# Fitting a minibinder to a ferredoxin-like protein

How do you bind a surface that is greasy in one place and charged right next door? That is the problem on this helical face of a ferredoxin-like protein, where leucine, valine and isoleucine lie beside aspartate and glutamate. Covering hydrocarbon releases water favorably, but covering a carboxylate costs energy unless something replaces its water.

Here is the target: MTSSNTQAVQQMLQTHPRGNQVADPQALLECINACFECAEVCTSCADACLGEQGHLAHLVRCIRLNLDCADICDTTGRTLLRQTEPDMNVLRAQVQACLVACQACGDECERHAREMNMQHCAVCAESCRRCAQACQNLLNSLAA

And here is the starting minibinder, 79 residues long: QSDSDDKLYDAAFFKRKRNVEKELKDLQKNGNSPEDKKEIENYEILLVLFAAVYEQIKRLFRRRRRRRRSSSSSSSSSQ

Computed backbone of the complex, before any changes:
Amino acid sequence: MTSSNTQAVQQMLQTHPRGNQVADPQALLECINACFECAEVCTSCADACLGEQGHLAHLVRCIRLNLDCADICDTTGRTLLRQTEPDMNVLRAQVQACLVACQACGDECERHAREMNMQHCAVCAESCRRCAQACQNLLNSLAA
Amino acid sequence: QSDSDDKLYDAAFFKRKRNVEKELKDLQKNGNSPEDKKEIENYEILLVLFAAVYEQIKRLFRRRRRRRRSSSSSSSSSQ
Repeated sequence: MTSSNTQAVQQMLQTHPRGNQVADPQALLECINACFECAEVCTSCADACLGEQGHLAHLVRCIRLNLDCADICDTTGRTLLRQTEPDMNVLRAQVQACLVACQACGDECERHAREMNMQHCAVCAESCRRCAQACQNLLNSLAA
Repeated sequence: QSDSDDKLYDAAFFKRKRNVEKELKDLQKNGNSPEDKKEIENYEILLVLFAAVYEQIKRLFRRRRRRRRSSSSSSSSSQ
């Protein structure tokens, strides 16, 4: 499923009548895909955190960061799909916010994965790290 | 996702929420140590977060249903 969706997004970027004027095509594609994966993973992790009986009081910040990161990543992925008439200042600021959200959520999830052996937090932290790296790569491409 | 899958998820989700409500009520009755007050605040915040998690997970389920319908209709000529 993910590979089929990734291929369709790549083909839409490649066949766009205005072309890709935003950034390096590979950095853009990777960021879009990482954002949508991270949105789903963070949503699932917030839900999984609610199922951690006996630890819920310690997970409030983790749940909040997952909710914020999921919404920010979802919006970022949707905005990055648009190739027509981008405002580059808005786009750069949005990707930077996504980078920060992924870093904060990744740090929190990694702590709980390590300290409480929560596997869903480990999975989420990995997705957050991938998305943060994709955001940074895209930002570097924009500056070029 | 079918109506029965949604009902099963909702039953489990709101059971978890009711359990948290019971725990909060018990904490509110047991005392007022600084640690108890902090835990009460965390549970109060947690109850607020239940609504946000519910909304996000329901959006995810709707998006996944749309993707699966697209895949299952791949034999049709429409894309």

Every structure and every change in binding we discuss comes from prediction, not from measurement. Each mutant carries substitutions in the binder and is compared with the parent, the best design up to that point.

## Around the target's D47 and L50

We begin with Y9->W/L46->Q/R64->K, which ranks far worse than the parent. In the parent, Y9 on the first helix hydrogen-bonds to target D47, while on the second helix L46 rests against target L56 and R64 pairs with target E40. The mutant cannot be placed reliably, so we cannot tell which change matters.

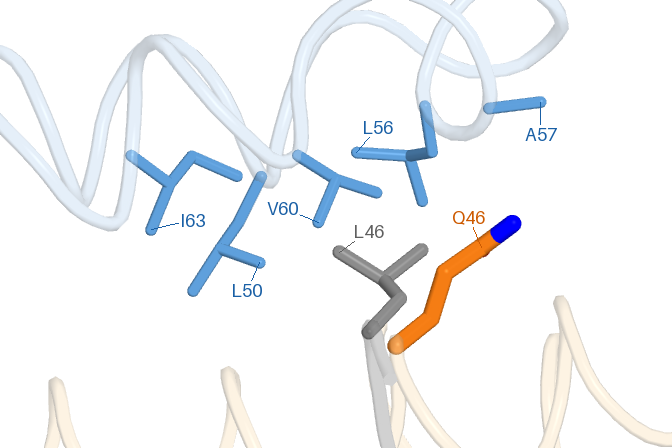
L46->Q near target L50, L56, A57, V60 and I63, with the old side chain gray, the new one orange and target residues blue. Throughout, dashed lines are the polar contacts of just the one model drawn; the description keeps to bonds found in a majority of the models.

R16->H, on the first helix, is expected to be a weaker binder. Arginine forms a salt bridge with target D47 and hydrogen-bonds to its backbone. Histidine, shorter and mostly neutral, instead touches target L50 and bonds to that backbone, apparently a poor trade for the charge pair.

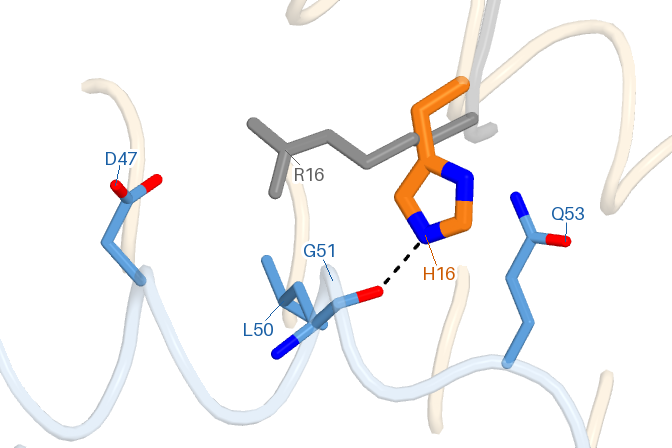
R16->H beside target D47, L50, G51 and Q53.

With F13->P/A52->V/I57->M, the ranking is far worse. The original side chains meet target L50, L67 and T43, respectively, but the mutant yields no trustworthy complex. Proline may disrupt the first helix, though it is not tested alone here.

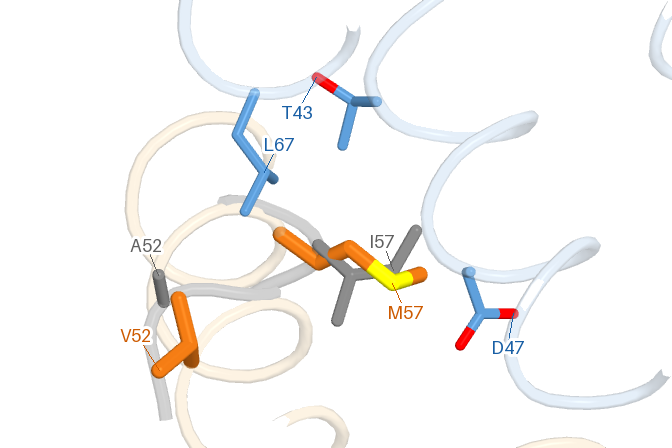
I57->M and A52->V with target T43, D47 and L67.

F13->Q/A52->R/R64->A ranks worse. It puts polar groups where the parent has nonpolar contacts with target L50 and L67, and removes an arginine that pairs with target E40. Any of these could hurt, and the modelled arrangement is too uncertain to say more.

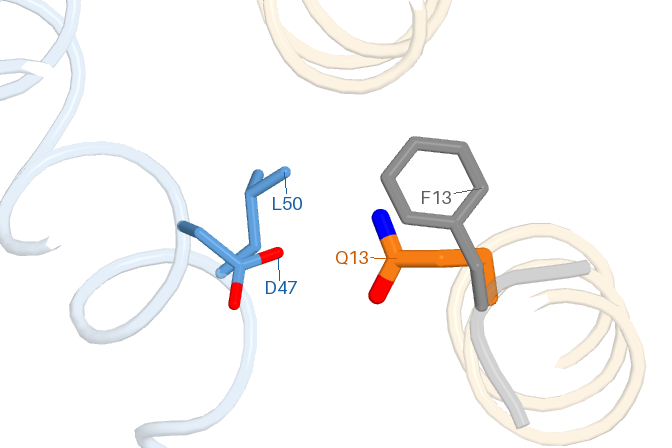
F13->Q near target D47 and L50.

For Y9->P alone, we expect a much weaker binder. Tyrosine lies against target D47 and hydrogen-bonds to it. Proline has no hydroxyl and lacks the backbone NH a helix uses, so both contact and fold may suffer, although no dependable structure emerges to check.

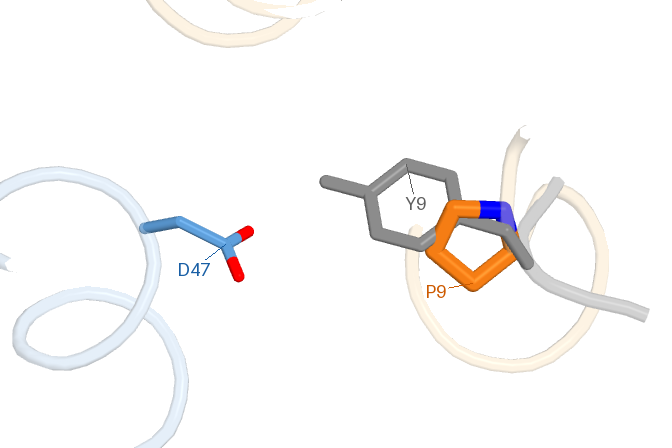
Y9->P with target D47.

## The nonpolar patch and its borders

V20->Q/Y43->F/R67->Q comes out worse. Binder Q20 gains contact with target L56, but F43 only grazes target A57, and Q67 gives up the salt bridge to target E40. Binder R16 also loses its hydrogen bond to the target backbone, and L60 leaves target T43. Together, the losses seem to outweigh the gain.

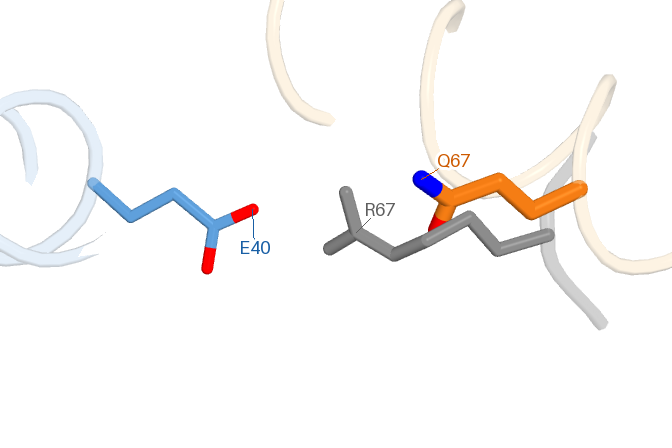
R67->Q and target E40.

L46->I is expected to be a stronger binder and becomes the parent. Leucine at this second-helix position touches target L56; isoleucine keeps that contact and also reaches target V60. The two are isomers, so shape is the likely explanation: branching nearer the backbone seems to suit this patch.

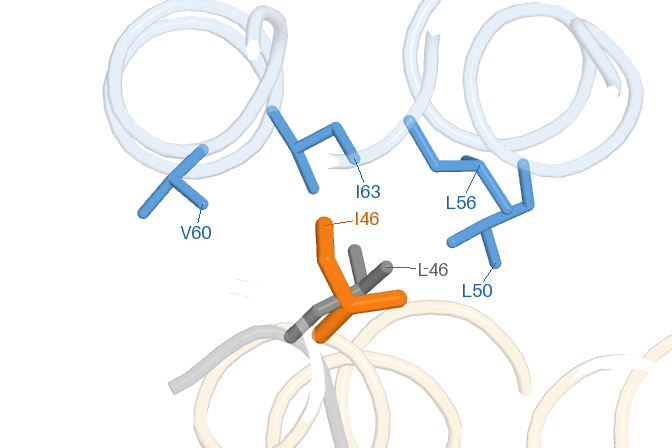
L46->I among target L50, L56, V60 and I63.

N42->R ranks about level with the parent, and we leave it behind. Arginine stays against target A57 and V60 but drops asparagine's hydrogen bond to the A57 backbone. Perhaps that bond is worth little, or the longer chain makes up for it.

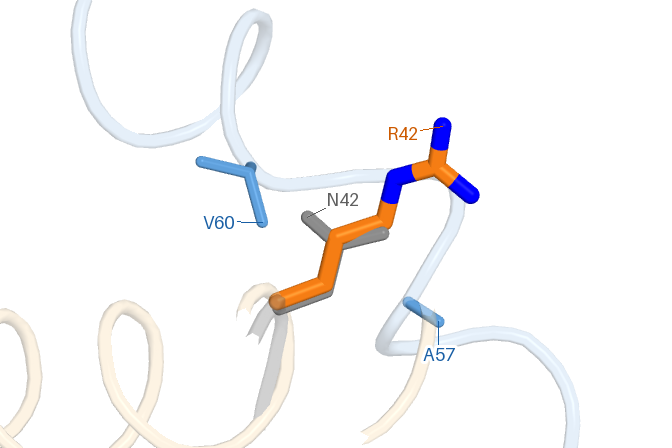
N42->R beside target A57 and V60.

What about F13->W? It ranks worse. Both rings contact target L50, but on the other helix binder R63 and R67 lose their salt bridges to target D74 and E40, and L60 slips off E40. Binder Q56 and F61 pick up contacts around target T43. The larger ring may shift the binder at the expense of distant charge pairs.

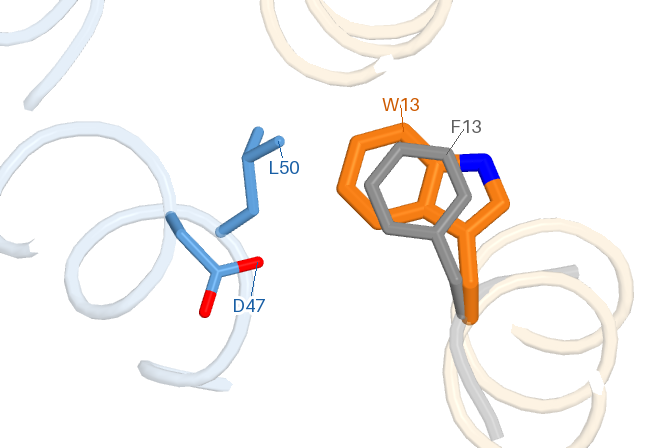
F13->W next to target D47 and L50.

For V20->I, the expectation is a weaker binder. Valine, on the first helix, just brushes target L56, and isoleucine meets it more fully. That looks favorable, so the contacts do not explain this result.

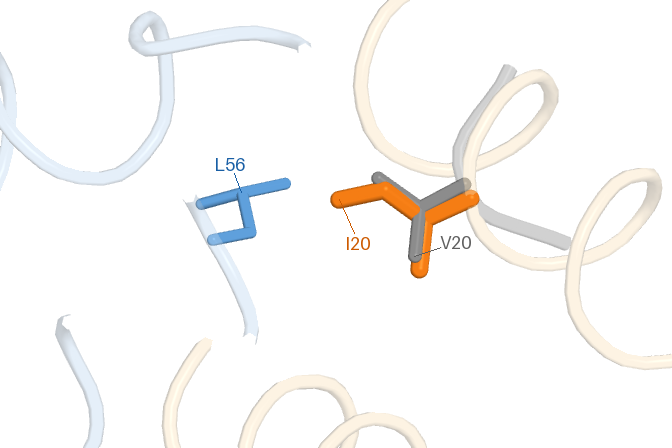
V20->I with target L56.

## Along both binder helices

I45->D/A52->H/I57->M ranks better, and all three substitutions pass into the new parent. The partners hardly change: binder position 45 still touches target V60, 52 still skims target L67, and 57 still lies against target T43 and D47. Binder Q56 even loses its hydrogen bond to target D71. Nothing here accounts for the gain or singles out one substitution. Notice that I57->M also appeared in a much poorer mutant, with different companions.

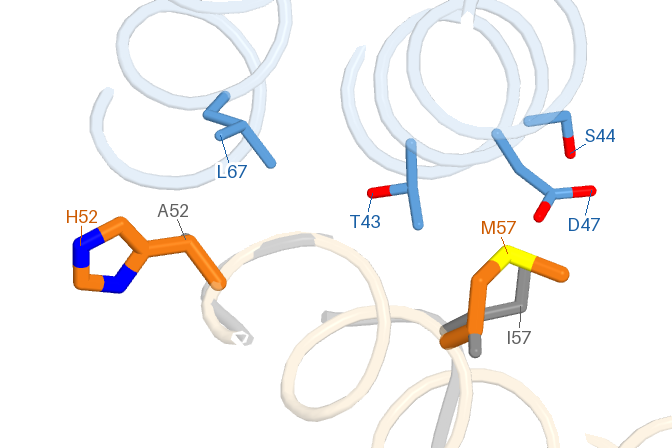
I57->M and A52->H near target T43, S44, D47 and L67.

Y9->I/R16->S/L60->A is expected to be a far weaker binder. Positions 9 and 16 both let go of target D47, A60 retains only a faint touch on target T43, and binder F13 comes off target L50. New contacts elsewhere, including a restored bond from binder Q56 to target D71, do not appear to compensate. Losing the first helix's hold is a plausible cause, though the smaller residue at 60 may contribute.

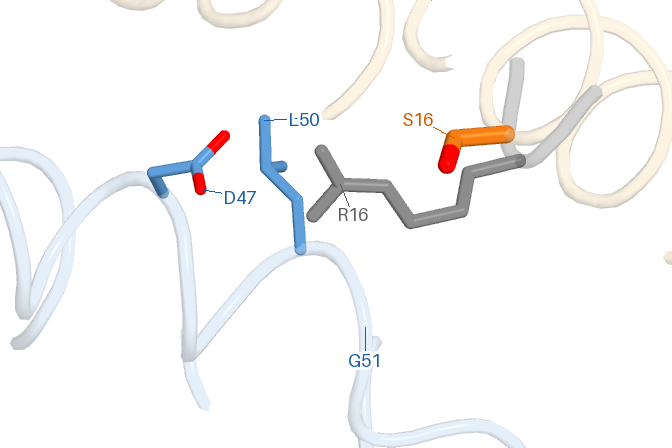
R16->S with target D47, L50 and G51.

K22->E leaves the ranking essentially unchanged and is not kept. Neither residue at this first-helix position makes lasting contact with the target, which probably explains why reversing the charge matters so little. Binder Y43 gains a contact with target A57, without evident benefit.

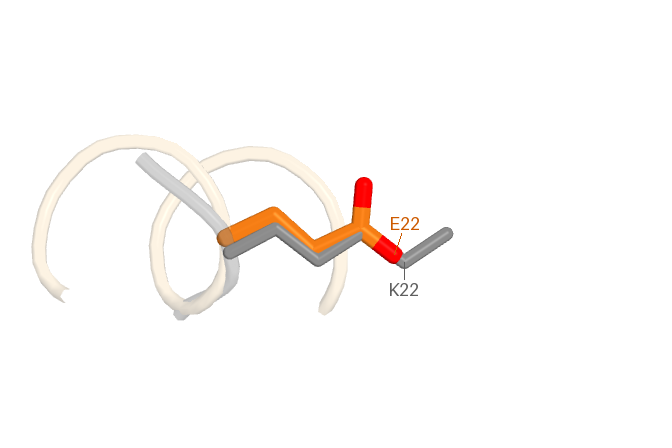
K22->E, with no target residue close enough to be drawn.

## Facing the target's E40, L67 and D71

Q56->E/M57->I/R64->Y ranks far worse. Binder Q56 lies against target L67, whereas E56 puts a negative charge close to target D71. Y64 replaces a salt bridge to target E40 with a hydrogen bond, and I57 keeps methionine's partners. Elsewhere, binder L60 leaves target T43 and Y43 gains target A57. Repulsion and the lost charge pair are reasonable suspects, but we cannot separate them.

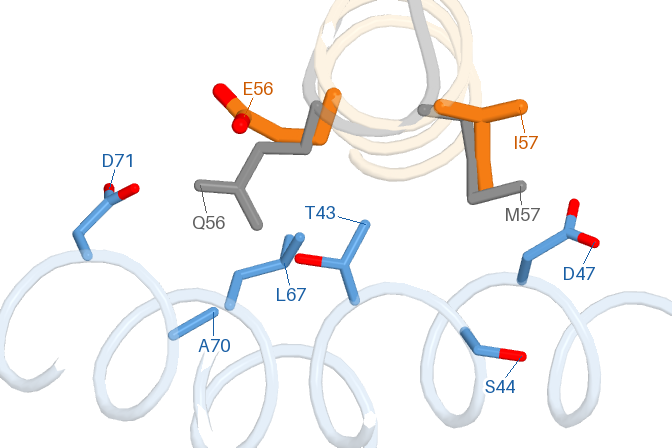
Q56->E and M57->I among target T43, S44, D47, L67, A70 and D71.

From D5->E/N42->A/Q56->A we expect a stronger binder, and it takes over as parent. Position 5 remains clear of the target. Binder A42 keeps touching target A57 without the backbone hydrogen bond, and A56 only lightly meets target T43 and L67. Alanine favors helices and is cheap to bury compared with an amide, which might help, but the credit belongs to the set.

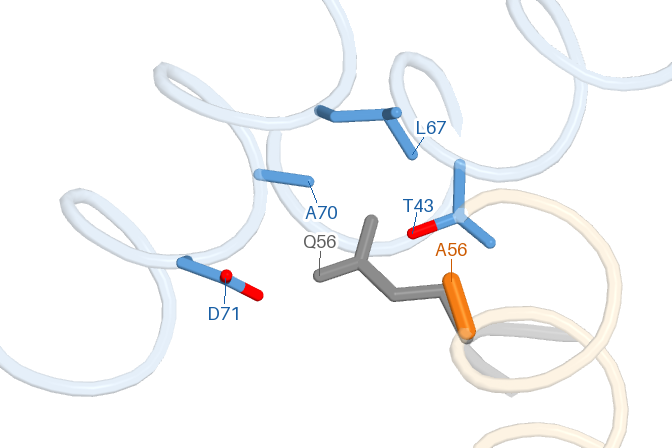
Q56->A near target T43, L67, A70 and D71.

Y43->W/A56->H/R67->I falls to a worse rank. Binder W43 makes fuller contact with target L56 and A57, and H56 settles against target T43, L67 and D71, hydrogen-bonding to D71. Meanwhile, I67 abandons the salt bridge to target E40. That loss may dominate, or the bulkier residues may fit less comfortably than their contacts suggest.

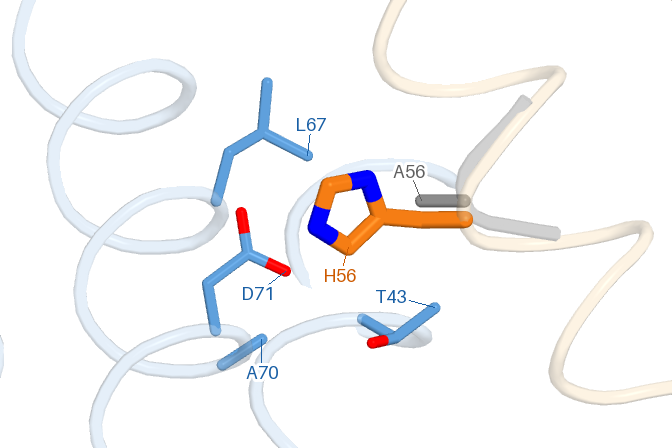
A56->H with target T43, L67, A70 and D71.

E39->P/L60->Y/R64->K is expected to be a weaker binder. Proline enters the second helix and loses a marginal contact with target A57. Binder Y60 keeps target E40 but loses T43, and K64, although positive, does not hold arginine's salt bridge to E40. Binder R63 also ends up near target R78, a like charge. Several things could therefore be at fault.

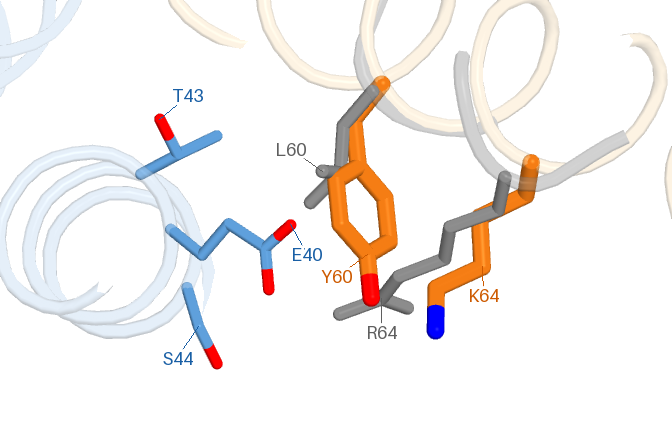
L60->Y and R64->K beside target E40, T43 and S44.

## What this surface asks of a binder

The best design overall carries D5->E/N42->A/I45->D/L46->I/A52->H/Q56->A/I57->M. It ranks far better than the start, and its interface is predicted with confidence.

Its sequence is: QSDSEDKLYDAAFFKRKRNVEKELKDLQKNGNSPEDKKEIEAYEDILVLFAHVYEAMKRLFRRRRRRRRSSSSSSSSSQ

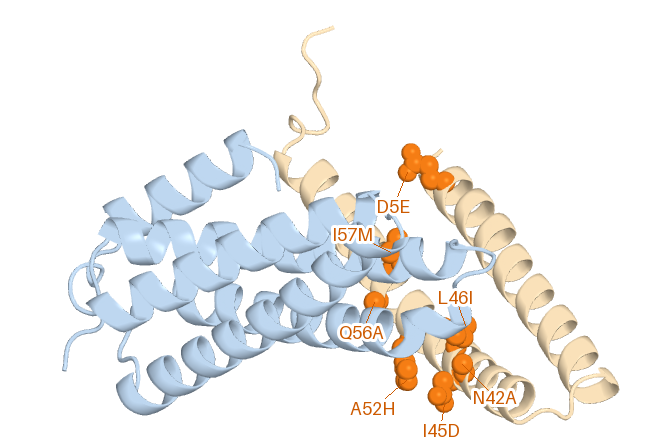
The whole final complex, with the target pale blue, the binder pale orange and side chains that differ from the start as orange spheres.

The predictions favor a well-fitted nonpolar center. Binder I46 spans target L56 and V60, the one gain traced to a single substitution. Binder F13 and F50 cover target L50, L49 meets target V60 and I63, and V53 sits among target A46, D47, L50 and L67. Binder M57 and L60 cover target T43. Positions 49, 50 and 53 are never varied, so their importance is inferred from structure.

Around that center, the predictions favor partners for the carboxylates. Target D47 takes a tyrosine at binder position 9 and an arginine at 16. Target E40 pairs with binder R64 and R67, and every mutant replacing either ranks worse, though always alongside other changes. Binder R59 and R63, also unvaried, pair with target D71 and D74. Small residues at binder positions 42 and 56 are accommodated, with the same caution about combined substitutions.

Finally, the predictions argue against proline within the helices, extra bulk at binder positions 13 and 20, and probably a negative charge at 56, next to target D71. Added contact alone is a poor guide here: favor side chains that fit the nonpolar patch while leaving the surrounding salt bridges intact.